The binder covers a surface of helices, strands and loops on a Knr4/Smi1-like domain-containing protein from Acinetobacter, where acidic side chains lie among aromatic rings and methionines.

Target sequence: MVDAYLLDRLSKFYKDNQEMKGVPLTLDDINNVENILKIKLPEDYKLFVSTYGGSYAGLAIYGLKNAEMMGDETVIELTNRARKLLDDLKVDNYILKSVVVSDDGAGNPIFINVNGEVYIYYVDNGEYNKLGDSLGDVIEENFHEW

Starting minibinder, 77 residues: GKEARKKLTKLTGLIRDYFEFKAYFERELGELEPGSEEYLELEAKAKKVLGNFLAQIAEDLAEFLIALAKDIAEANQ

This is the structural model for those sequences.
């Protein structure tokens, strides 16, 4: 989970690396994302983006107005693209209840399910791989202070 | 195996991020007068950030190759 120790490390990192932090999402922003995607956003994700926005934390975690060094895609666009992909492939669309927050740079979406678990979907073979029990755990595996 | 694929996922993500950050720094430097104090400060920052990405990419490549070698060894048992 995104705990106080992780938040302290991230905040210190962004003091020296402001270009890697986005614009924090407001409560209205969160409500709008939930309404558009027809889901309740995971608590770890909401805490992260309401504190930092879409930010680089060892991996790119997308929000709305992301860090200047990240791409311009929003969490809404990423989630809708993945939902369309799975619908076009005619596979079970478990991702309809999930939010896509990142990718692996090779077109495979990284999403958070209803239980807060983080998965990747590999488009080439249709497999789901668990990356962590929470977004906080995935950040911990990837984030290194410089 | 799944471990090697997970390492590859991390590696490809870092490489994509490296190039996005590189493009950002090239754009920002292009808006500054070469040799100015602002240009030199941003150039130094860019070298530090991109150097750290390259170091992390090198480390993750090594970890991926180790994971892949283990998968090959297990397949030959």
């Amino acid at each position: 989970m995104v705990d106080a120790y992780l938040l302290d490390r991230l905040s210190k990192f962004y003091k020296d690396n402001q270009e890697m932090k986005g614009v924090p999402l407001t409560l209205d922003d969160i409500n709008n994302v939930e309404n558009i995607l027809k889901i309740k956003l995971p608590e770890d994700y909401k805490l992260f983006v309401s504190t930092y926005g879409g930010s680089y934390a060892g991996l790119a975690i997308y929000g709305l107005k992301n860090a200047e060094m990240m791409g311009d895609e929003t969490v809404i666009e990423l989630t809708n693209r993945a939902r369309k992909l799975l619908d076009d492939l005619k596979v079970d669309n478990y991702i309809l209840k999930s939010v896509v927050v990142s990718d692996d740079g090779a077109g495979n979406p990284i999403f958070i399910n209803v239980n807060g678990e983080v998965y990747i979907y590999y488009v080439d073979n249709g497999e789901y791989n668990k990356l962590g029990d929470s977004l906080g755990d995935v950040i911990e595996e990837n984030f290194h202070e410089w | 195996g799944k471990e090697a694929r997970k390492k590859l996922t991390k590696l490809t993500g870092l490489i994509r991020d490296y190039f996005e950050f590189k493009a950002y720094f090239e754009r920002e430097l292009g808006e500054l007068e070469p040799g100015s104090e602002e240009y030199l400060e941003l150039e130094a920052k860019a070298k530090k950030v991109l150097g750290n990405f390259l170091a992390q990419i090198a480390e993750d490549l090594a970890e991926f190759l180790i994971a892949l070698a283990k998968d090959i060894a297990e397949a030959n048992q």

The structures and the changes in binding described here all come from computation, not from laboratory measurement. Each trial is compared with the reference, the best design so far, which is initially the starting sequence. Replacements carry forward only when a variant becomes the reference.

What happens when the binder's first helix takes Thr9 to Ser and Thr12 to Tyr?

Result: The pair is predicted to be neutral. Ser9 keeps the hydrogen bond to target Tyr122 and adds one to Asp104, but loses contact with Ile120. Tyr12 trades a bond to the target's Asp104 backbone for packing against Gly105 and Ala106.

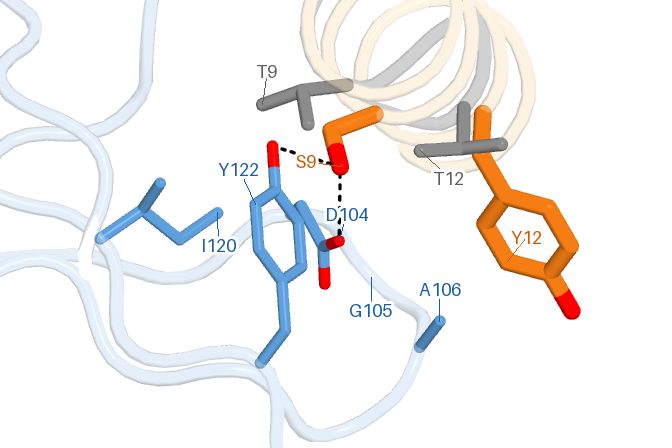
Thr9 to Ser and Thr12 to Tyr near Asp104, Ala106 and Tyr122, with old side chains gray, new ones orange and target residues blue. Dashes in these pictures mark polar contacts in a single prediction; the discussion ignores those that don't recur across predictions.

How does the binder fare with Arg5 to Phe and, in its second helix, Asn52 to Gln?

Result: Computed binding goes down sharply. Phe5 only grazes target Tyr122 and gives up the salt bridge to Asp124, while Gln52 still meets target Trp146. Binder Thr9 and Thr12 also lose contacts with target Asp104.

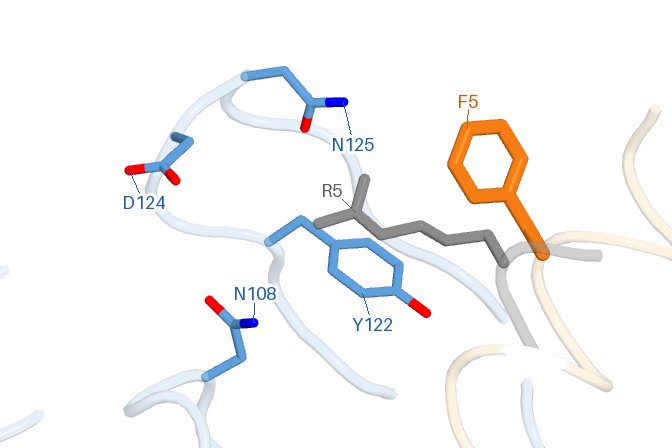
Arg5 to Phe beside target Tyr122 and Asp124.

What about Arg5 to Lys, Thr9 to Trp and Lys45 to Glu?

Result: The variant ranks about the same. Lys5 bridges to target Glu127 instead of Asp124, and Trp9 reaches the target's hydrophobic Leu59, Ile110 and Leu131. Glu45 turns a salt bridge with target Glu19 into a meeting of like charges, so gains and losses may cancel.

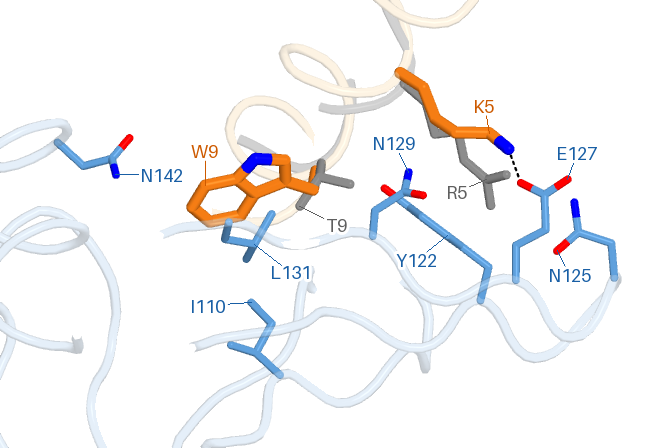
Thr9 to Trp and Arg5 to Lys among target Ile110, Glu127 and Leu131.

What do Asp17 to Ala and Lys45 to His do together?

Result: Computed binding goes up, and this becomes the reference. Ala17 rests against target Tyr56 without the former hydrogen bond. His45 packs against target Asn17 and hydrogen-bonds to Glu19, replacing lysine's polar links, while binder Phe21 and Phe25 gain contact with that glutamate. Either replacement could be responsible.

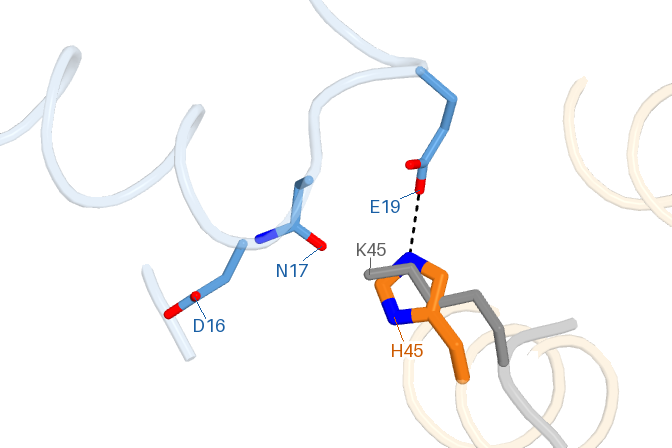
Lys45 to His facing target Asp16, Asn17 and Glu19.

What follows from Phe25 to Lys, Phe53 to Lys and Gln56 to Lys?

Result: The design ranks far lower. Lys25 gains a salt bridge to target Glu19, and Lys56 stays against target His144. Lys53 puts a charge where a ring lay against target Tyr56 and Trp146, and partly burying it may cost more than its new hydrogen bond returns.

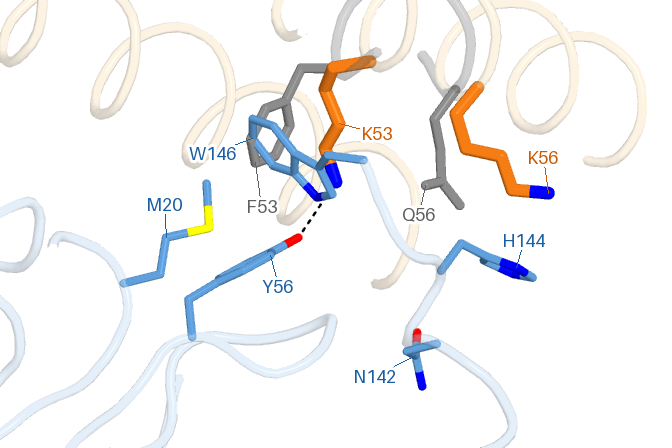
Phe53 to Lys and Gln56 to Lys near target Tyr56, His144 and Trp146.

How does Thr12 to Tyr combine with Asn52 to Glu?

Result: The combination is predicted to be deleterious. Tyr12 touches target Ala106 but drops the hydrogen bond to the Asp104 backbone. Glu52 stays against target Trp146 while bringing negative charge toward an acidic protein. Their effects cannot be separated here.

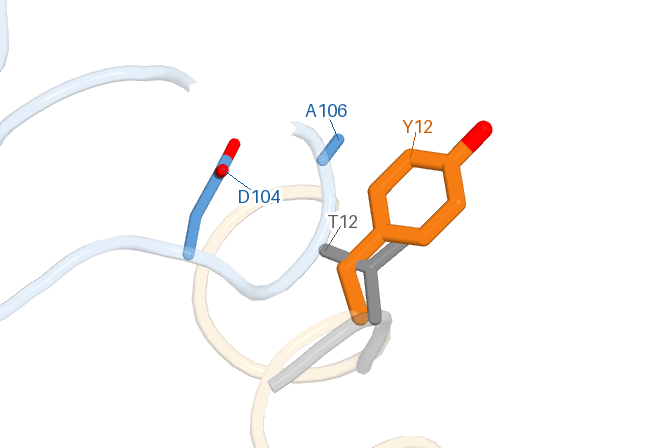
Thr12 to Tyr beside target Asp104 and Ala106.

What does His45 to Thr do alone?

Result: Computed binding goes down steeply. Threonine hardly reaches target Glu19 and leaves Asn17, and binder Phe21 and Phe25 lose that glutamate too. The shorter side chain probably cannot support this edge of the interface.

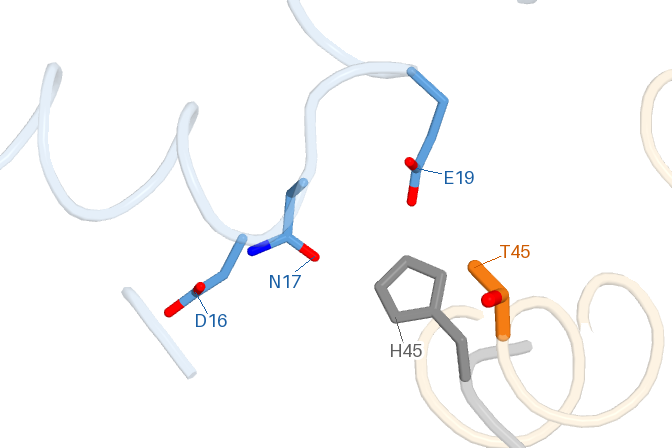
His45 to Thr opposite target Asn17 and Glu19.

Where do Lys10 to Tyr and Arg16 to Asp leave the design?

Result: Its rank is essentially unchanged. Tyr10 exchanges a hydrogen bond to the target's Glu141 backbone for wider packing that includes Leu131. This may offset Asp16 giving up the salt bridge to target Asp103.

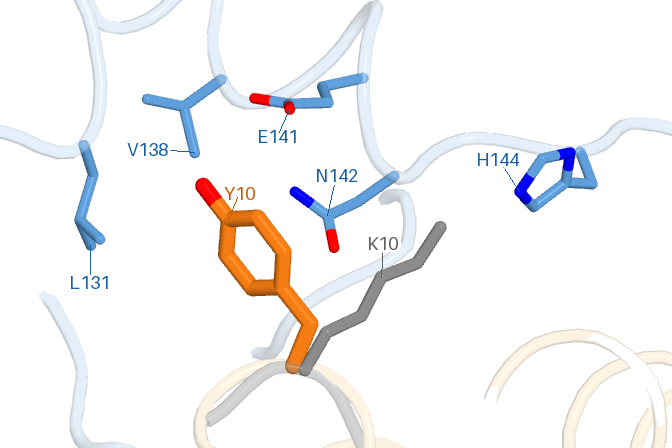
Lys10 to Tyr among target Leu131, Glu141 and Asn142.

What comes of Leu14 to Phe, His45 to Ser and Asn52 to Glu?

Result: The set is predicted to be strongly deleterious. Phe14 reaches target Gly58 and Glu52 keeps target Trp146, but Ser45 has no lasting partner. Binder Phe21 and Phe25 again lose target Glu19, which suggests the same weakness as with Thr45.

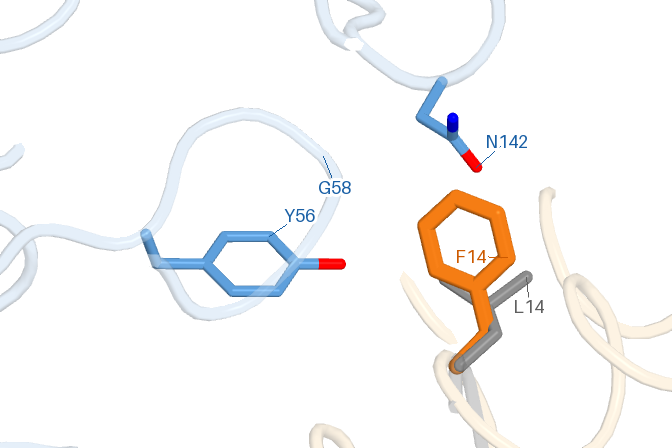
Leu14 to Phe near target Tyr56 and Gly58.

How does Thr9 to Arg fare?

Result: It ranks lower. Arginine forms a salt bridge with target Asp104 but loses the hydrogen bond to Tyr122 and the contact with Ile120. Complementary charge apparently does not make up for them.

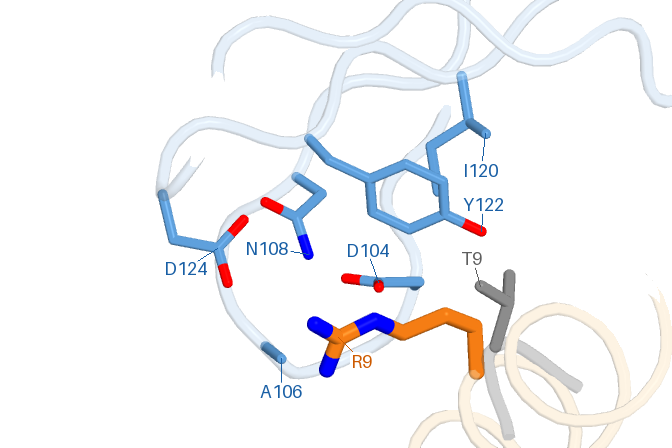
Thr9 to Arg near target Asp104, Ile120 and Tyr122.

And Thr9 to Ser by itself?

Result: The replacement is predicted to be beneficial and joins the reference. Serine leaves target Ile120 but hydrogen-bonds to both Asp104 and Tyr122. Without threonine's methyl group, the hydroxyl may settle more easily between them. In the first trial, Tyr12 or the different reference may have hidden this gain.

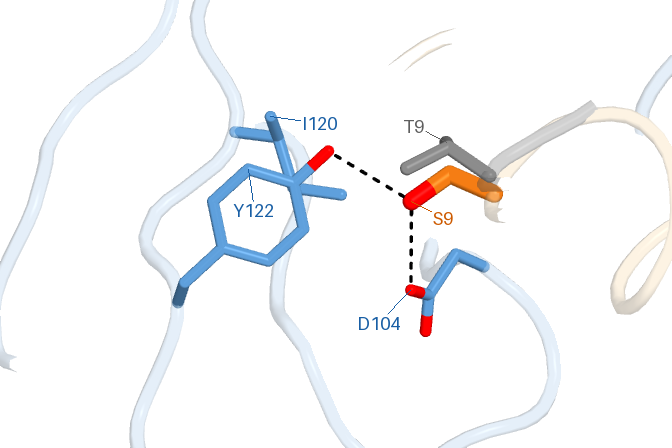
Thr9 to Ser near target Asp104, Ile120 and Tyr122.

What is the effect of Lys2 to Leu, at the start of the first helix?

Result: Computed binding holds level. Leu2 still lies against target Asn129 and adds a backbone hydrogen bond to it, while binder Arg5 and Ser9 each lose a bond to target Tyr122.

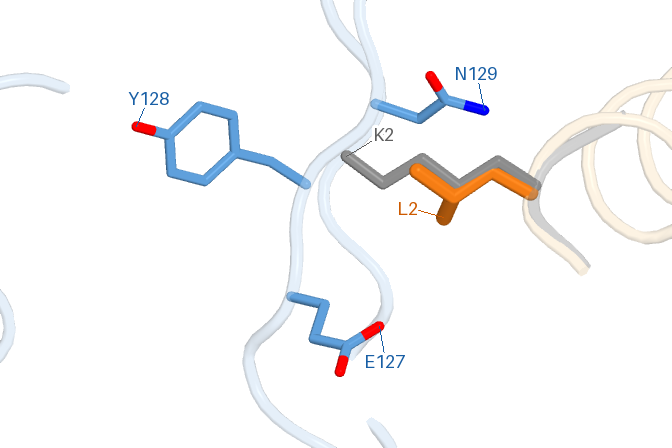
Lys2 to Leu beside target Asn129.

What happens with Phe21 to Thr, Asn52 to Glu and Asp71 to Glu?

Result: The variant ranks higher and becomes the reference. The smaller Thr21 keeps target Met69 but leaves Glu19, Met20 and Tyr56, and binder Phe53 takes over from Val49 against target Met20. Glu52 stays on target Trp146, and binder position 71 has no stable contact before or after. These contacts do not clearly explain the gain.

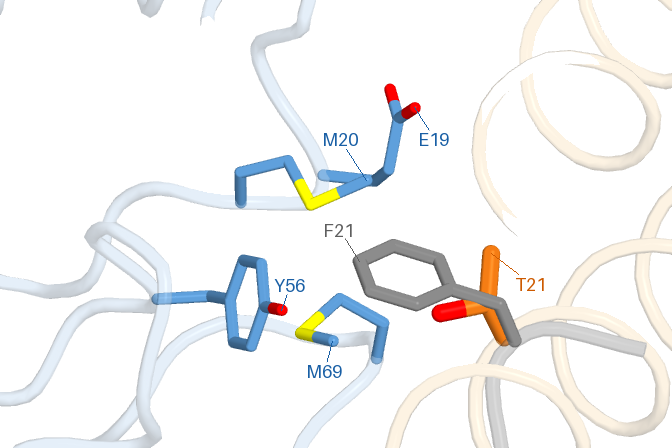
Phe21 to Thr among target Glu19, Met20, Tyr56 and Met69.

How do Lys2 to Ala, Arg5 to Lys and Phe25 to Ile compare with the reference?

Result: Together they are predicted to be neutral. Lys5 preserves arginine's contacts with target Tyr122 and Asp124. Ala2 only brushes target Asn129 and Ile25 loses target Glu19, so those contacts seem dispensable.

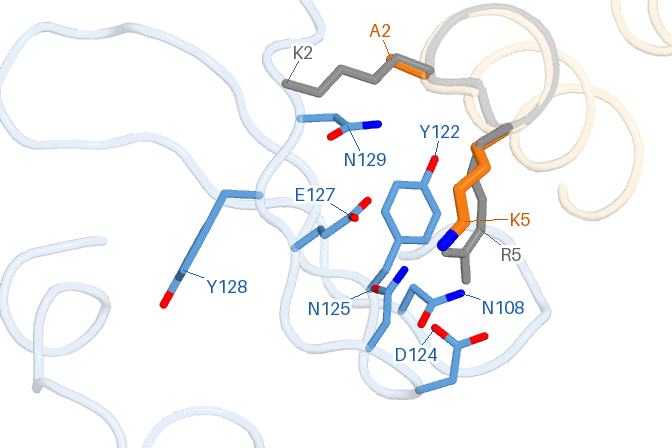
Arg5 to Lys and Lys2 to Ala near target Tyr122, Asp124 and Asn129.

What does Gln56 to Thr do in the second helix?

Result: The design ranks about the same. Both side chains merely skim target His144, so little appears to be at stake.

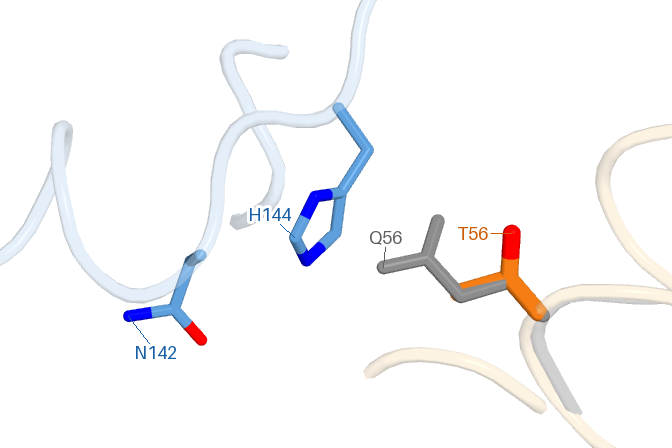
Gln56 to Thr beside target Asn142 and His144.

What about Arg5 to Met?

Result: Computed binding is about unchanged. Methionine loses the salt bridge to target Asp124 but retains the packing and backbone hydrogen bond with Tyr122, which may matter more. Binder Lys6 also gains a possibly compensating salt bridge to target Glu141.

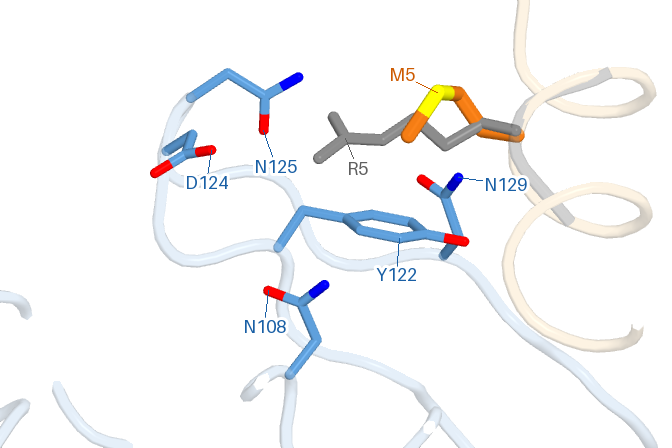
Arg5 to Met beside target Tyr122 and Asp124.

How does the binder respond to Thr12 to Phe?

Result: The replacement is predicted to be neutral. Ring contact with target Ala106 takes the place of the hydrogen bond to the Asp104 backbone, apparently an even trade.

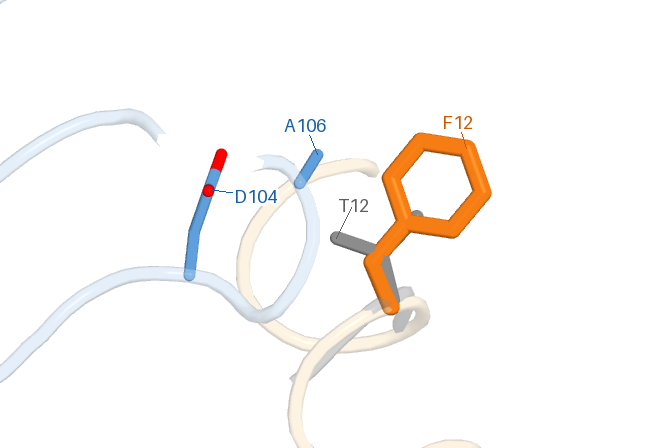
Thr12 to Phe beside target Asp104 and Ala106.

What follows from Arg5 to Gln, Gly13 to Tyr and Glu52 to Tyr?

Result: Computed binding goes down by a large margin. Gln5 still touches target Tyr122 but loses its bond to it and the bridge to Asp124, while Tyr52 keeps target Trp146. Tyr13 adds contacts with target Tyr56, Leu59 and Ala60, yet binder Ala17 loses its packing and Thr12 its hydrogen bond. Bulk where the backbones meet may displace these neighbours, though no trial isolates it.

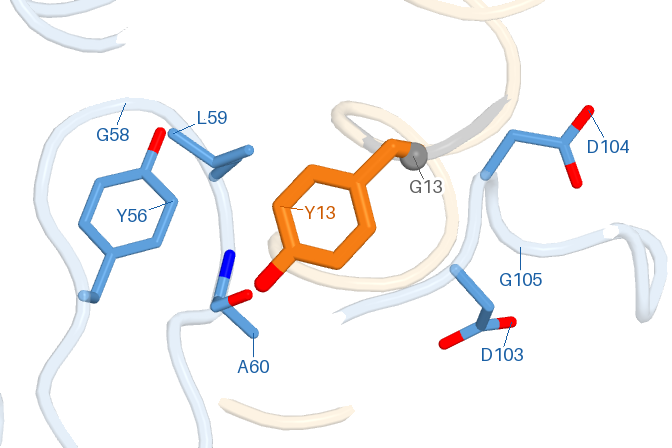
Gly13 to Tyr among target Tyr56, Leu59, Ala60 and Asp104.

The best design overall ranks far higher than the start. It carries Thr9 to Ser, Asp17 to Ala, Phe21 to Thr, Lys45 to His, Asn52 to Glu and Asp71 to Glu.

Final sequence: GKEARKKLSKLTGLIRAYFETKAYFERELGELEPGSEEYLELEAHAKKVLGEFLAQIAEDLAEFLIALAKEIAEANQ

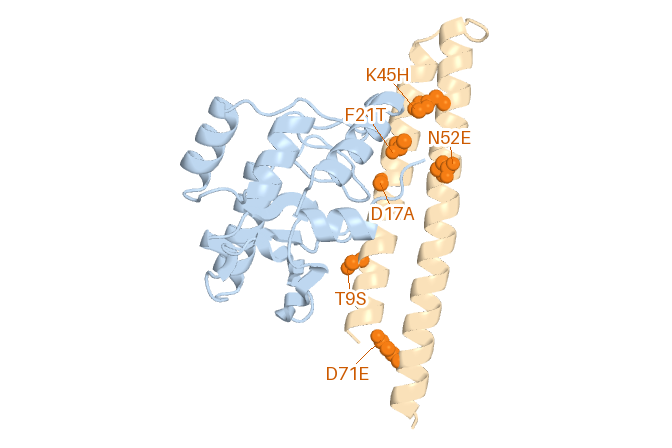
The final complex, with the target pale blue, the binder pale orange and side chains that differ from the start as orange spheres.

Along the binder's first helix, the predictions favor a long, flexible side chain at position 5 against target Tyr122, and a small hydroxyl at position 9 linking target Asp104 and Tyr122. Small residues also appear suitable at binder positions 13, 17 and 21, facing target Asp104, Tyr56 and Met69 respectively, though that evidence comes from combined replacements. On the second helix, they favor histidine at 45, reaching target Asn17 and Glu19, and probably a hydrophobic ring at 53 against target Met20, Tyr56 and Trp146.

They disfavor arginine at binder position 9 and short side chains at 45, along with the combinations tried that put a ring at 5, bulk at 13 or lysine at 53. Although this surface is acidic, an added salt bridge is no assurance of better computed binding.